# Side-chain swaps in a minibinder against ribosome-binding factor A

The site on ribosome-binding factor A from Clostridia poses a problem of mixed chemistry. Nonpolar side chains lie among hydroxyls, backbone groups and charges, on strands, loops and helices. A binder has to cover the greasy parts without stranding polar groups that give up their water. The candidate here is a 76-residue helical minibinder.

Target sequence: MPKYRRARINDEVARVLADALRNVKDHRIRDQIITITSCDVSGDLRFAKVYFSVYGADHETIKEIKKGLYSAQGFLRHALAEEINLRITPELTFEYDNAMERGAHISELLKKASIPEELESDLEDAEGEESDDDEEQ

Starting binder: HLTPAQQRALRELRREARKLIRLLAYLRRKGKKDKELYRELLYAFEYAFVFLKGIDPRSARRVRRKMREVRRILAQ

Co-folded model of the target and the binder:
């Protein structure tokens, strides 16, 4: 499979799976903020490695999320079959992507920088709705 | 639709993103040149961005602009 064509398939699979995750009912998935960071679809289309990351999850929660993803494989494969015109729908494996953990420790970064306490007092303003003219619908 | 648990996590993520933005502004005002500190800030912005882009595109765009700013600083 040409390199450009496989990269396009990988991106499409990742996009469809990311959208489909929003509709998974399993509470191990439903209650988390999960992103699909990349996919690697085999050249014969039989398998796809799906890399994911989870906001704020500890190791035990990640293990449960992985179990939930495997339990939801039928639903996710159905979403792929509906959205992508592939000859076959690949079987999915799920791998945690730990590359993002380097930036996960925001509170430790704030301590290292010796941030003035006044930045902490802005929390309520930050929870307010942001007005922005490019949010038209 | 976000679940209540997802909404709580999103509020925390937004709060952290705002703290990172203010940290950047603070470091710039102080004239800080510590490239390792800016590199760690870039990693934290990238973390926030990857989770925001699918659920809060407006906040994700703000974070992306700040990531570009930090990259420019690191390139100096």
């Amino acid at each position: 499979m040409p390199k450009y064509r496989r990269a396009r398939i990988n991106d499409e699979v990742a996009r469809v799976l990311a959208d489909a995750l929003r509709n998974v009912k399993d509470h191990r998935i439903r209650d988390q903020i999960i992103t699909i960071t990349s996919c690697d679809v085999s050249g014969d289309l039989r398998f796809a490695k799906v890399y994911f990351s989870v906001y704020g999850a500890d190791h035990e929660t990640i293990k449960e999320i992985k179990k939930g993803l495997y339990s939801a494989q039928g639903f996710l494969r159905h979403a792929l079959a509906e959205e992508i015109n592939l000859r076959i729908t690949p079987e999915l494996t799920f791998e945690y992507d730990n590359a993002m953990e380097r930036g996960a420790h925001i509170s430790e970064l704030l301590k290292k920088a010796s941030i003035p306490e006044e930045l902490e007092s802005d929390l309520e303003d930050a929870e307010g709705e942001e007005s922005d003219d490019d949010e038209e619908q | 639709h976000l679940t209540p648990a997802q909404q709580r996590a999103l509020r925390e993520l937004r709060r952290e993103a705002r703290k990172l933005i203010r940290l950047l502004a603070y470091l710039r005002r102080k004239g800080k040149k510590d490239k390792e500190l800016y590199r760690e800030l870039l990693y934290a912005f990238e973390y926030a961005f990857v989770f925001l882009k699918g659920i809060d595109p407006r906040s994700a765009r703000r974070v992306r602009r700040k990531m570009r700013e930090v990259r420019r600083i690191l390139a100096q």

All structures and binding effects here are model predictions, and experiments might show something different. Each variant is built on and compared with the current lead, the best design so far. Swaps are always in the binder.

## Variant 1

Gln6 to Leu and Leu10 to His, both in helix 1, give a higher predicted affinity than the starting design. Gln6 hydrogen bonds to the backbone of target Arg30 and Gln32; Leu6 instead lies against target Asp31, Gln32 and Ile33. His10 also rests on that Ile33, which Leu10 only grazes. The binder resettles, and its Glu16 gains a hydrogen bond to target Ser107. Better cover of Ile33 may explain the gain, though neither swap is tested alone. Both carry forward in the new lead.

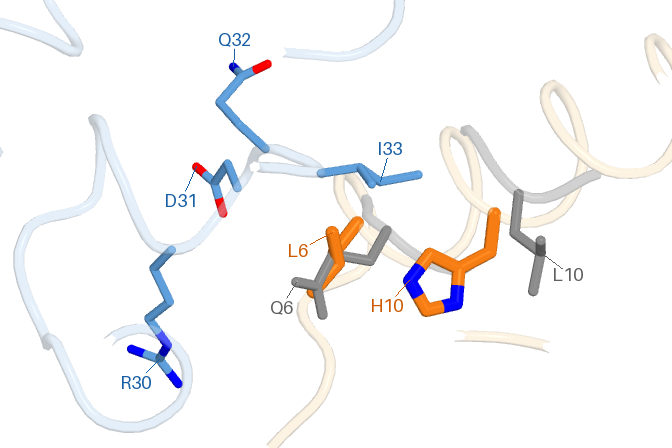
Gln6 to Leu and Leu10 to His beside target Arg30, Asp31, Gln32 and Ile33, with old side chains gray, new ones orange and target residues blue. The close-ups each come from a single predicted structure, whose polar contacts are dashed; a bond that most other predictions lack is treated as absent in the text.

## Variant 2

With Lys19 to Arg, Leu23 to Phe and Tyr47 to Phe, the binder is predicted to bind far more weakly. Tyr47, in helix 2, hydrogen bonds to the backbone of target Val54 and Gly56. Phe47 lacks the hydroxyl and keeps only the contacts with target Tyr55 and Met100. Arg19 trades backbone bonds to target Leu110 and Ala113 for a salt bridge to target Glu120, and Phe23 reaches target Leu110. The lost hydrogen bonds plausibly outweigh these gains.

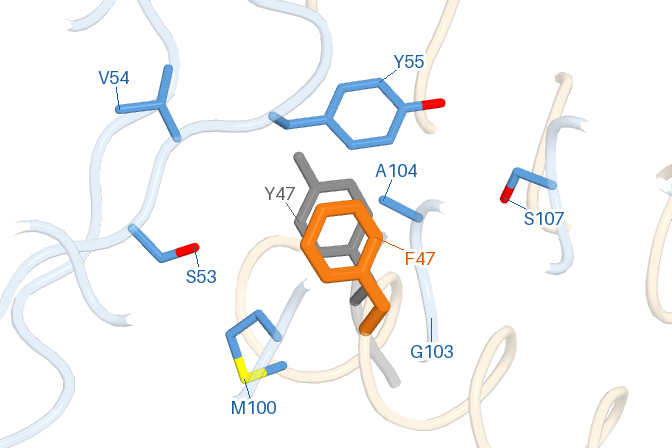
Tyr47 to Phe among target Val54, Tyr55, Met100 and Gly103.

## Variant 3

Thr3 to Ser and Glu16 to Lys lower the predicted affinity. Ser3, ahead of helix 1, keeps the hydrogen bond to target Asp31 but loses touch with target Arg30. Glu16 bonds to target Tyr55 and Ser107, whereas Lys16 merely leans on target Ile106. Those target hydroxyls seem better served by a carboxylate, which can accept hydrogen bonds from both.

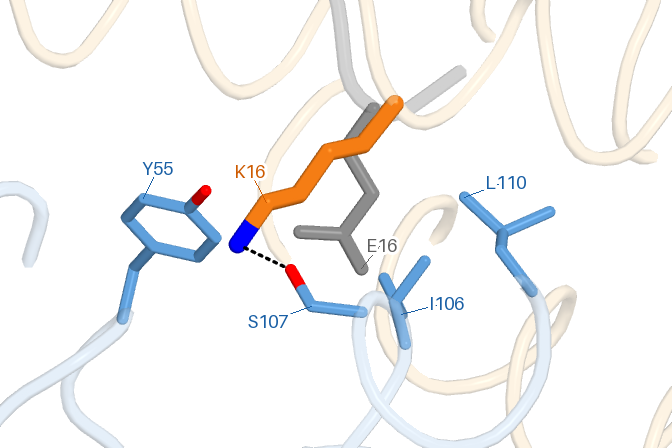
Glu16 to Lys near target Tyr55, Ile106 and Ser107.

## Variant 4

Predicted affinity is much lower after Leu6 to Ala and Glu16 to Phe. The short Ala6 hardly reaches the target around Ile33, and binder His10 and Leu13 also leave that residue. Phe16 meets target Ile106 but has no polar group for target Tyr55 or Ser107. Either loss could account for the result.

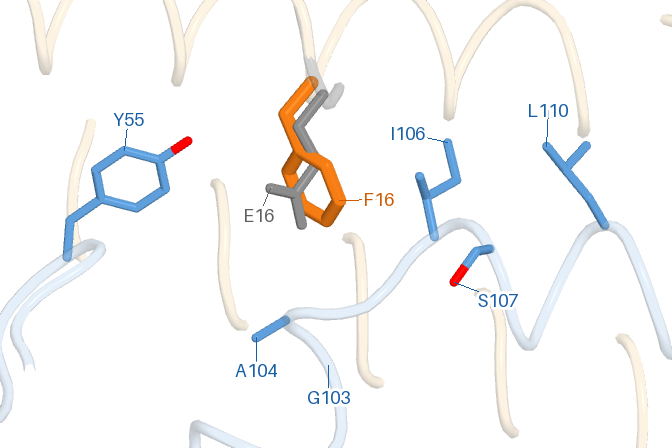
Glu16 to Phe near target Tyr55, Ile106, Ser107 and Leu110.

## Variant 5

The variant carrying Arg18 to Ile, Glu40 to Ala and Val50 to Trp is predicted to bind much more weakly. The first two swaps remove salt bridges to target Asp132 and Arg102, respectively. Val50, in helix 2, sits against target Thr35 and Met100; Trp50 extends to target Thr37 and bonds to Thr35 through its own backbone. The binder moves, perhaps to fit the large ring, and its Glu16 loses close packing with target Tyr55 and Ser107.

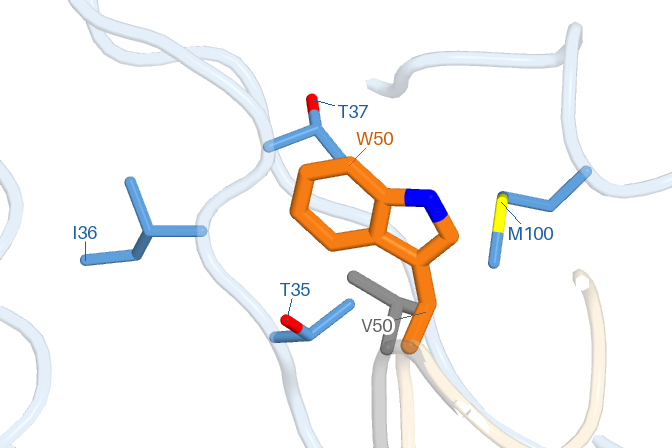
Val50 to Trp beside target Thr35, Thr37 and Met100.

## Variant 6

Arg22 to His, Arg29 to Leu and Ser59 to His yield a lower predicted affinity. Arg22, in helix 1, touches target Ile115 and Glu120 and forms a salt bridge with target Glu124. The shorter, mostly neutral His22 only touches Glu124. Binder positions 29 and 59 go from marginal contact to none that persists. Removing positive charge near an acidic stretch of the target may be the cost.

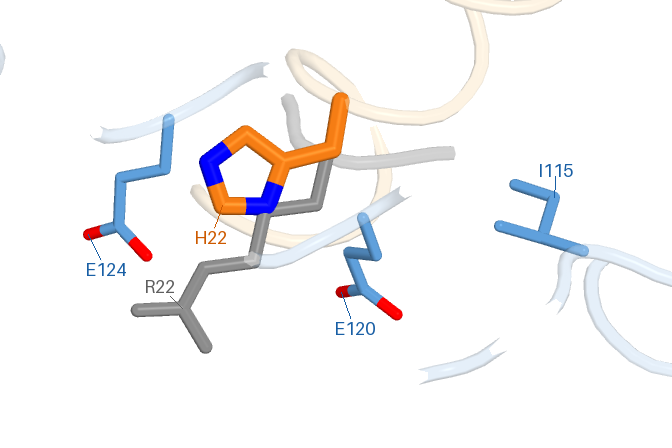
Arg22 to His near target Ile115, Glu120 and Glu124.

## Variant 7

Combining Leu6 to Ala, Glu16 to Phe and Tyr47 to Phe leaves predicted affinity far lower. No reliable bound arrangement emerges, so new contacts cannot be described. This is variant 4 with the Tyr47 hydroxyl also removed, which suggests that its bonds to the target backbone help fix the binder in place.

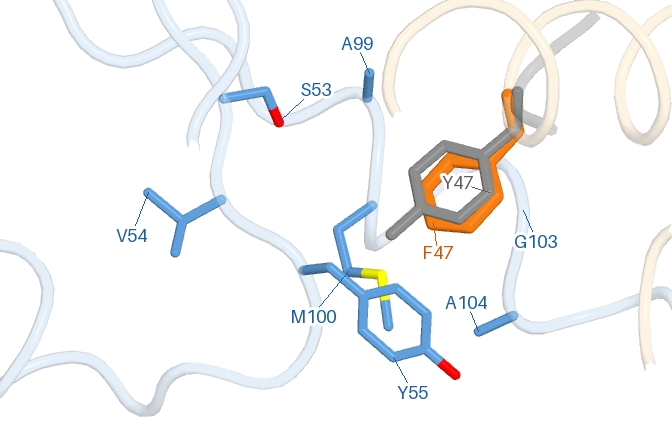
Tyr47 to Phe, shown with target Val54, Tyr55, Met100 and Ala104.

## Variant 8

Glu40 to Asn and Tyr43 to Trp, both in helix 2, leave predicted affinity about the same. Asn40 gives up the salt bridge to target Arg102 but stays against target Ile106. Trp43 covers target Arg102 and Ile106 as Tyr43 does. The salt bridge appears dispensable, unless the larger ring compensates for it. Neither swap is kept.

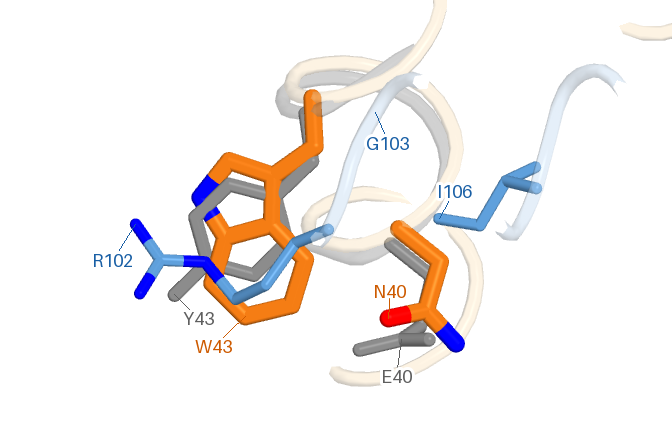
Tyr43 to Trp and Glu40 to Asn beside target Arg102, Gly103 and Ile106.

## Variant 9

With Tyr47 to Trp and Asp56 to Asn, predicted binding is much weaker. Trp47 lies against target Thr37, Ser53, Ala99 and Met100, without tyrosine's bonds to the target backbone. Binder Glu16 loses its hydrogen bonds too. Asn56, in a loop, removes a like charge near target Glu135, but any benefit is hidden. As with phenylalanine, an aromatic ring alone seems insufficient at position 47.

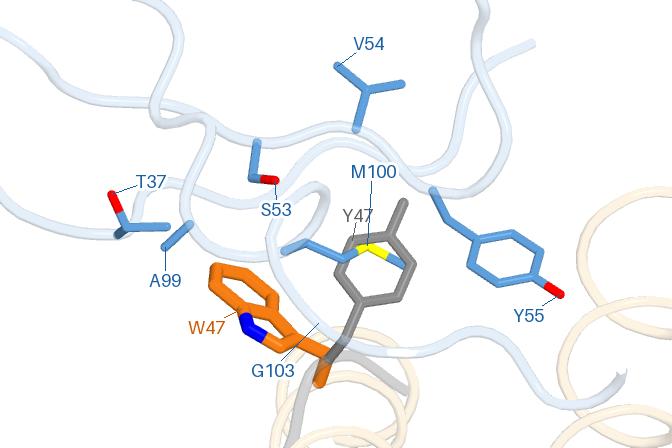
Tyr47 to Trp among target Thr37, Ser53, Tyr55 and Met100.

## Variant 10

Ala5 to Ile, Leu6 to Gln and Arg29 to Glu sharply lower the predicted affinity. Ile5 touches target Asp31 just as alanine does. Gln6 regains its bonds to the backbone of target Arg30 and Gln32 and still touches target Ile33, yet binder His10 and Leu13 slip off that residue. Glu29 finds no lasting partner. Polar bonds at position 6 may hold helix 1 in a less favorable register.

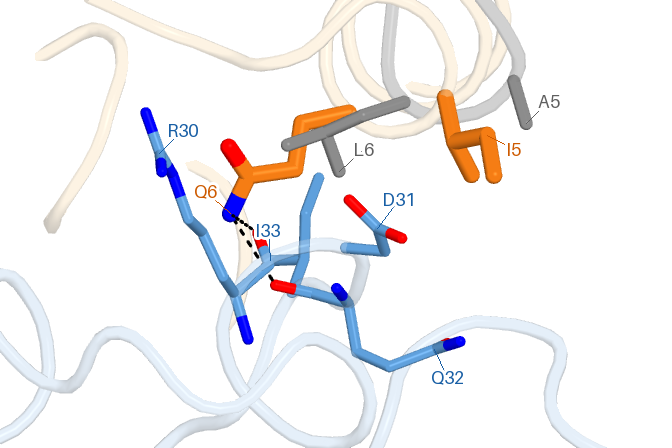
Leu6 to Gln and Ala5 to Ile beside target Arg30, Asp31, Gln32 and Ile33, with the old binder laid onto the new pose.

## Variant 11

After Leu13 to Ile, Glu16 to Asn and Lys66 to Ala, the binder is predicted to bind far more weakly. Ile13 preserves the contacts with target Ile33 and Tyr55. Asn16 is polar but apparently too short to bond to target Tyr55 and Ser107. Ala66, in helix 3, loses a salt bridge to target Glu127, and binder Thr3 and Ala5 release target Asp31. The cost cannot be assigned to one swap.

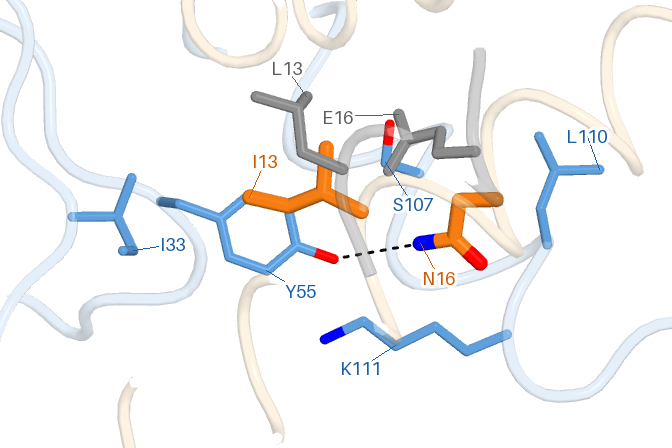
Glu16 to Asn and Leu13 to Ile near target Ile33, Tyr55, Ser107 and Lys111.

## Variant 12

His10 to Gln and Phe51 to Thr give a much lower predicted affinity. The complex is too uncertain to read new contacts from. In the current lead, His10 touches target Ile33, while Phe51 in helix 2 spans target Ile33, Thr35, Ser53, Val54 and Tyr55. Threonine is probably too small to fill that space.

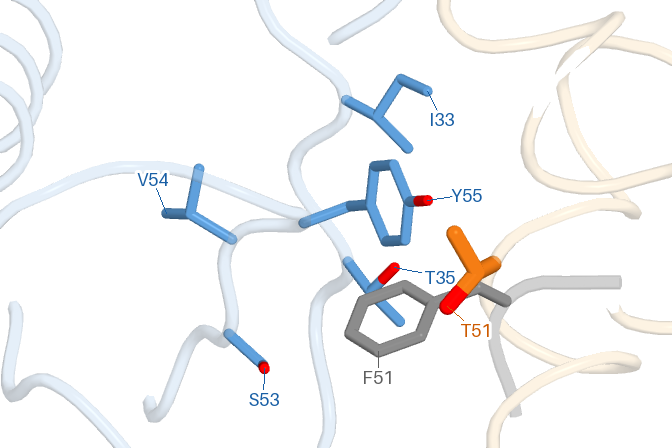
Phe51 to Thr, shown with target Ile33, Thr35, Ser53, Val54 and Tyr55.

## Variant 13

Predicted affinity falls steeply with Leu6 to Asn, Lys19 to Trp and Leu23 to Val. Of leucine's contacts, Asn6 retains only target Ile33. Trp19 lies across target Leu110, Ile115 and Leu119 but lacks lysine's bonds to the target backbone. Val23, like Leu23, is marginal. The added nonpolar surface does not appear to repay the losses.

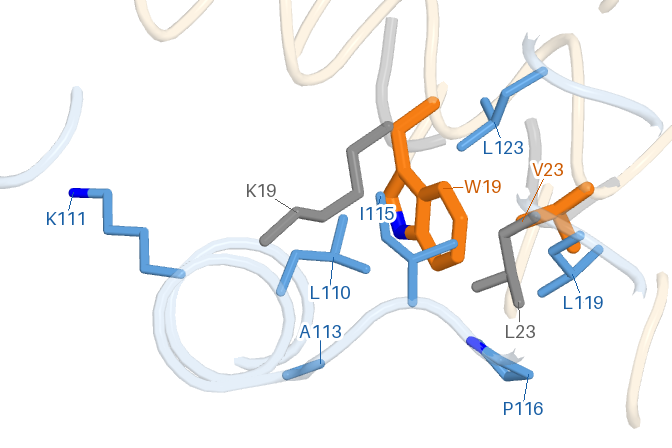
Lys19 to Trp and Leu23 to Val near target Leu110, Ile115 and Leu119.

## Variant 14

Leu6 to Ala, Glu12 to Ser and Val50 to Arg make a variant predicted to bind much more weakly. Ala6 again skims the target, and binder His10 and Leu13 lose target Ile33. Ser12 hydrogen bonds to target Tyr55, which Glu12 only brushes. Arg50 moves from target Thr35 to Thr37 and sets a charge beside target Met100 without forming a salt bridge. Like tryptophan, it may be too large here.

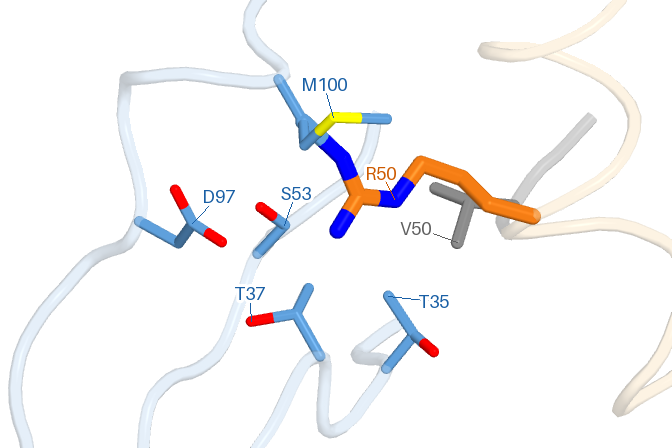
Val50 to Arg beside target Thr35, Thr37, Asp97 and Met100.

## Variant 15

Predicted affinity is far lower for Glu12 to Asn, Leu13 to Val and Leu20 to Gln, all in helix 1. No dependable placement of the binder is found. In the current lead, Leu13 meets target Ile33 and Tyr55, and Leu20 meets target Leu110. Shortening one leucine and making the other polar plausibly erodes the helix's nonpolar face. Asparagine and valine also favor helices less than the residues they replace.

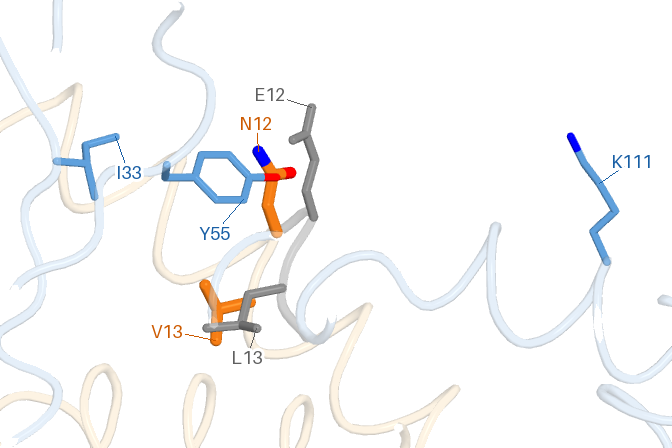
Leu13 to Val and Glu12 to Asn, shown with target Ile33, Tyr55 and Lys111.

## Variant 16

With Leu6 to Arg and His10 to Leu, the binder is predicted to bind more weakly. Arg6 bonds to the backbone of target Ile29, Arg30 and Gln32 but leaves target Ile33. Leu10 scarcely reaches that isoleucine, and binder Leu13 loses it. As in variant 10, backbone bonds from position 6 seem a poor exchange for covering Ile33.

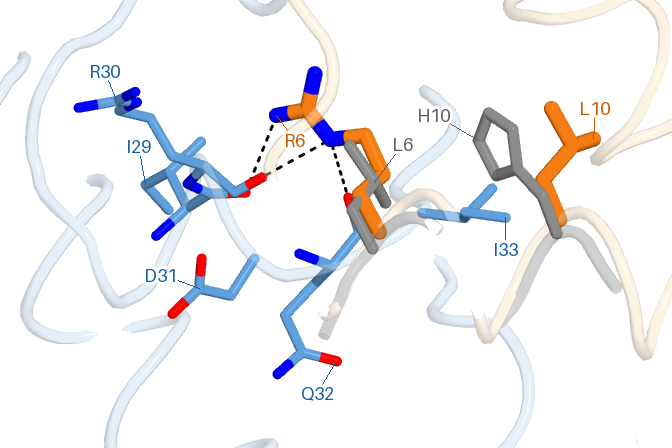
Leu6 to Arg and His10 to Leu beside target Ile29, Arg30, Gln32 and Ile33.

## Variant 17

With Glu40 to Gln, Phe51 to His and Arg58 to Tyr, the binder is predicted to bind more tightly. His51 keeps the phenyl ring's contacts with target Ile33, Ser53, Val54 and Tyr55. It adds hydrogen bonds to target Thr35 and Ser53 and to the backbone of target Tyr55. Gln40 drops the salt bridge to target Arg102 but still touches target Ile106, and position 58 has no stable contact before or after. A ring that fills the space and satisfies its polar groups is the likeliest explanation, though His51 is not tested alone. All three swaps carry forward.

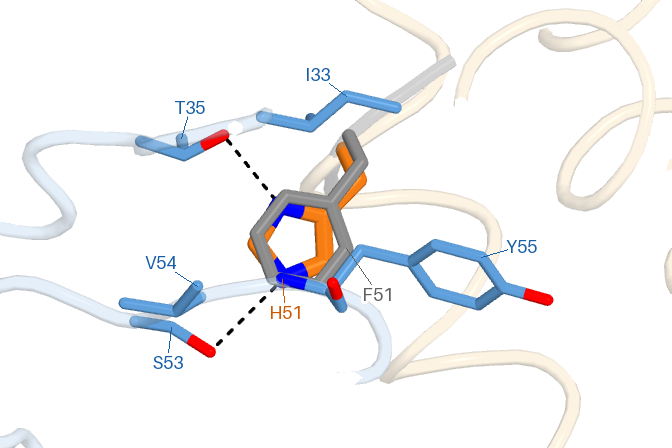
Phe51 to His among target Ile33, Thr35, Ser53, Val54 and Tyr55.

## The final design

Variant 17 is the best overall, carrying Leu6, His10, Gln40, His51 and Tyr58. It is predicted to bind far more tightly than the starting design, and its interface is modelled with confidence.

Final binder: HLTPALQRAHRELRREARKLIRLLAYLRRKGKKDKELYRQLLYAFEYAFVHLKGIDPYSARRVRRKMREVRRILAQ

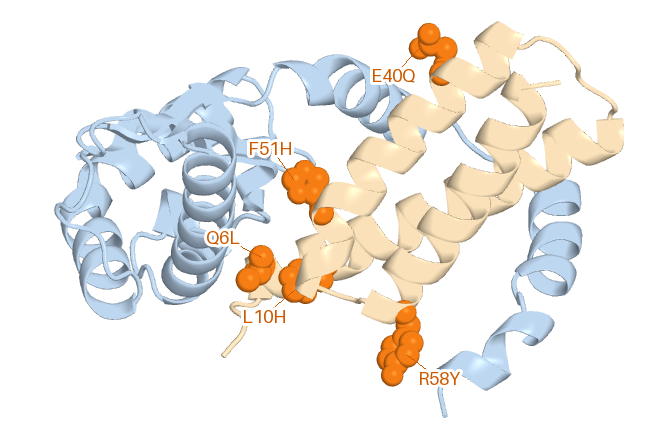
The whole final complex, with the target pale blue, the binder pale orange and side chains that differ from the start as orange spheres.

## What this target wants from a binder

Every variant combines swaps, so preferences at single positions are inferences. The predictions favor a binder that covers target Ile33 and Tyr55 while pairing with the polar groups around them. On helix 1, that means leucine at 6 and 13 and histidine at 10 around target Ile33. It also means glutamate at 16, long enough to bond to target Tyr55 and Ser107, and leucine at 20 against target Leu110.

On helix 2, the predictions favor rings that also hydrogen bond: tyrosine at 47 for the backbone of target Val54 and Gly56, and histidine at 51 for target Thr35 and Ser53. A compact valine suits position 50, beside target Met100. Positions 40 and 43 appear more tolerant, with an amide and an aromatic ring covering target Ile106. At the edge, binder arginines at 18 and 65 pair with the acidic end of the target.

The predictions argue against small or polar side chains at 6, a small one at 51 and bulky ones at 50. They also disfavor replacing Glu16 or Tyr47, or giving up the binder's Lys19 and Arg22, even for residues that make new contacts of their own.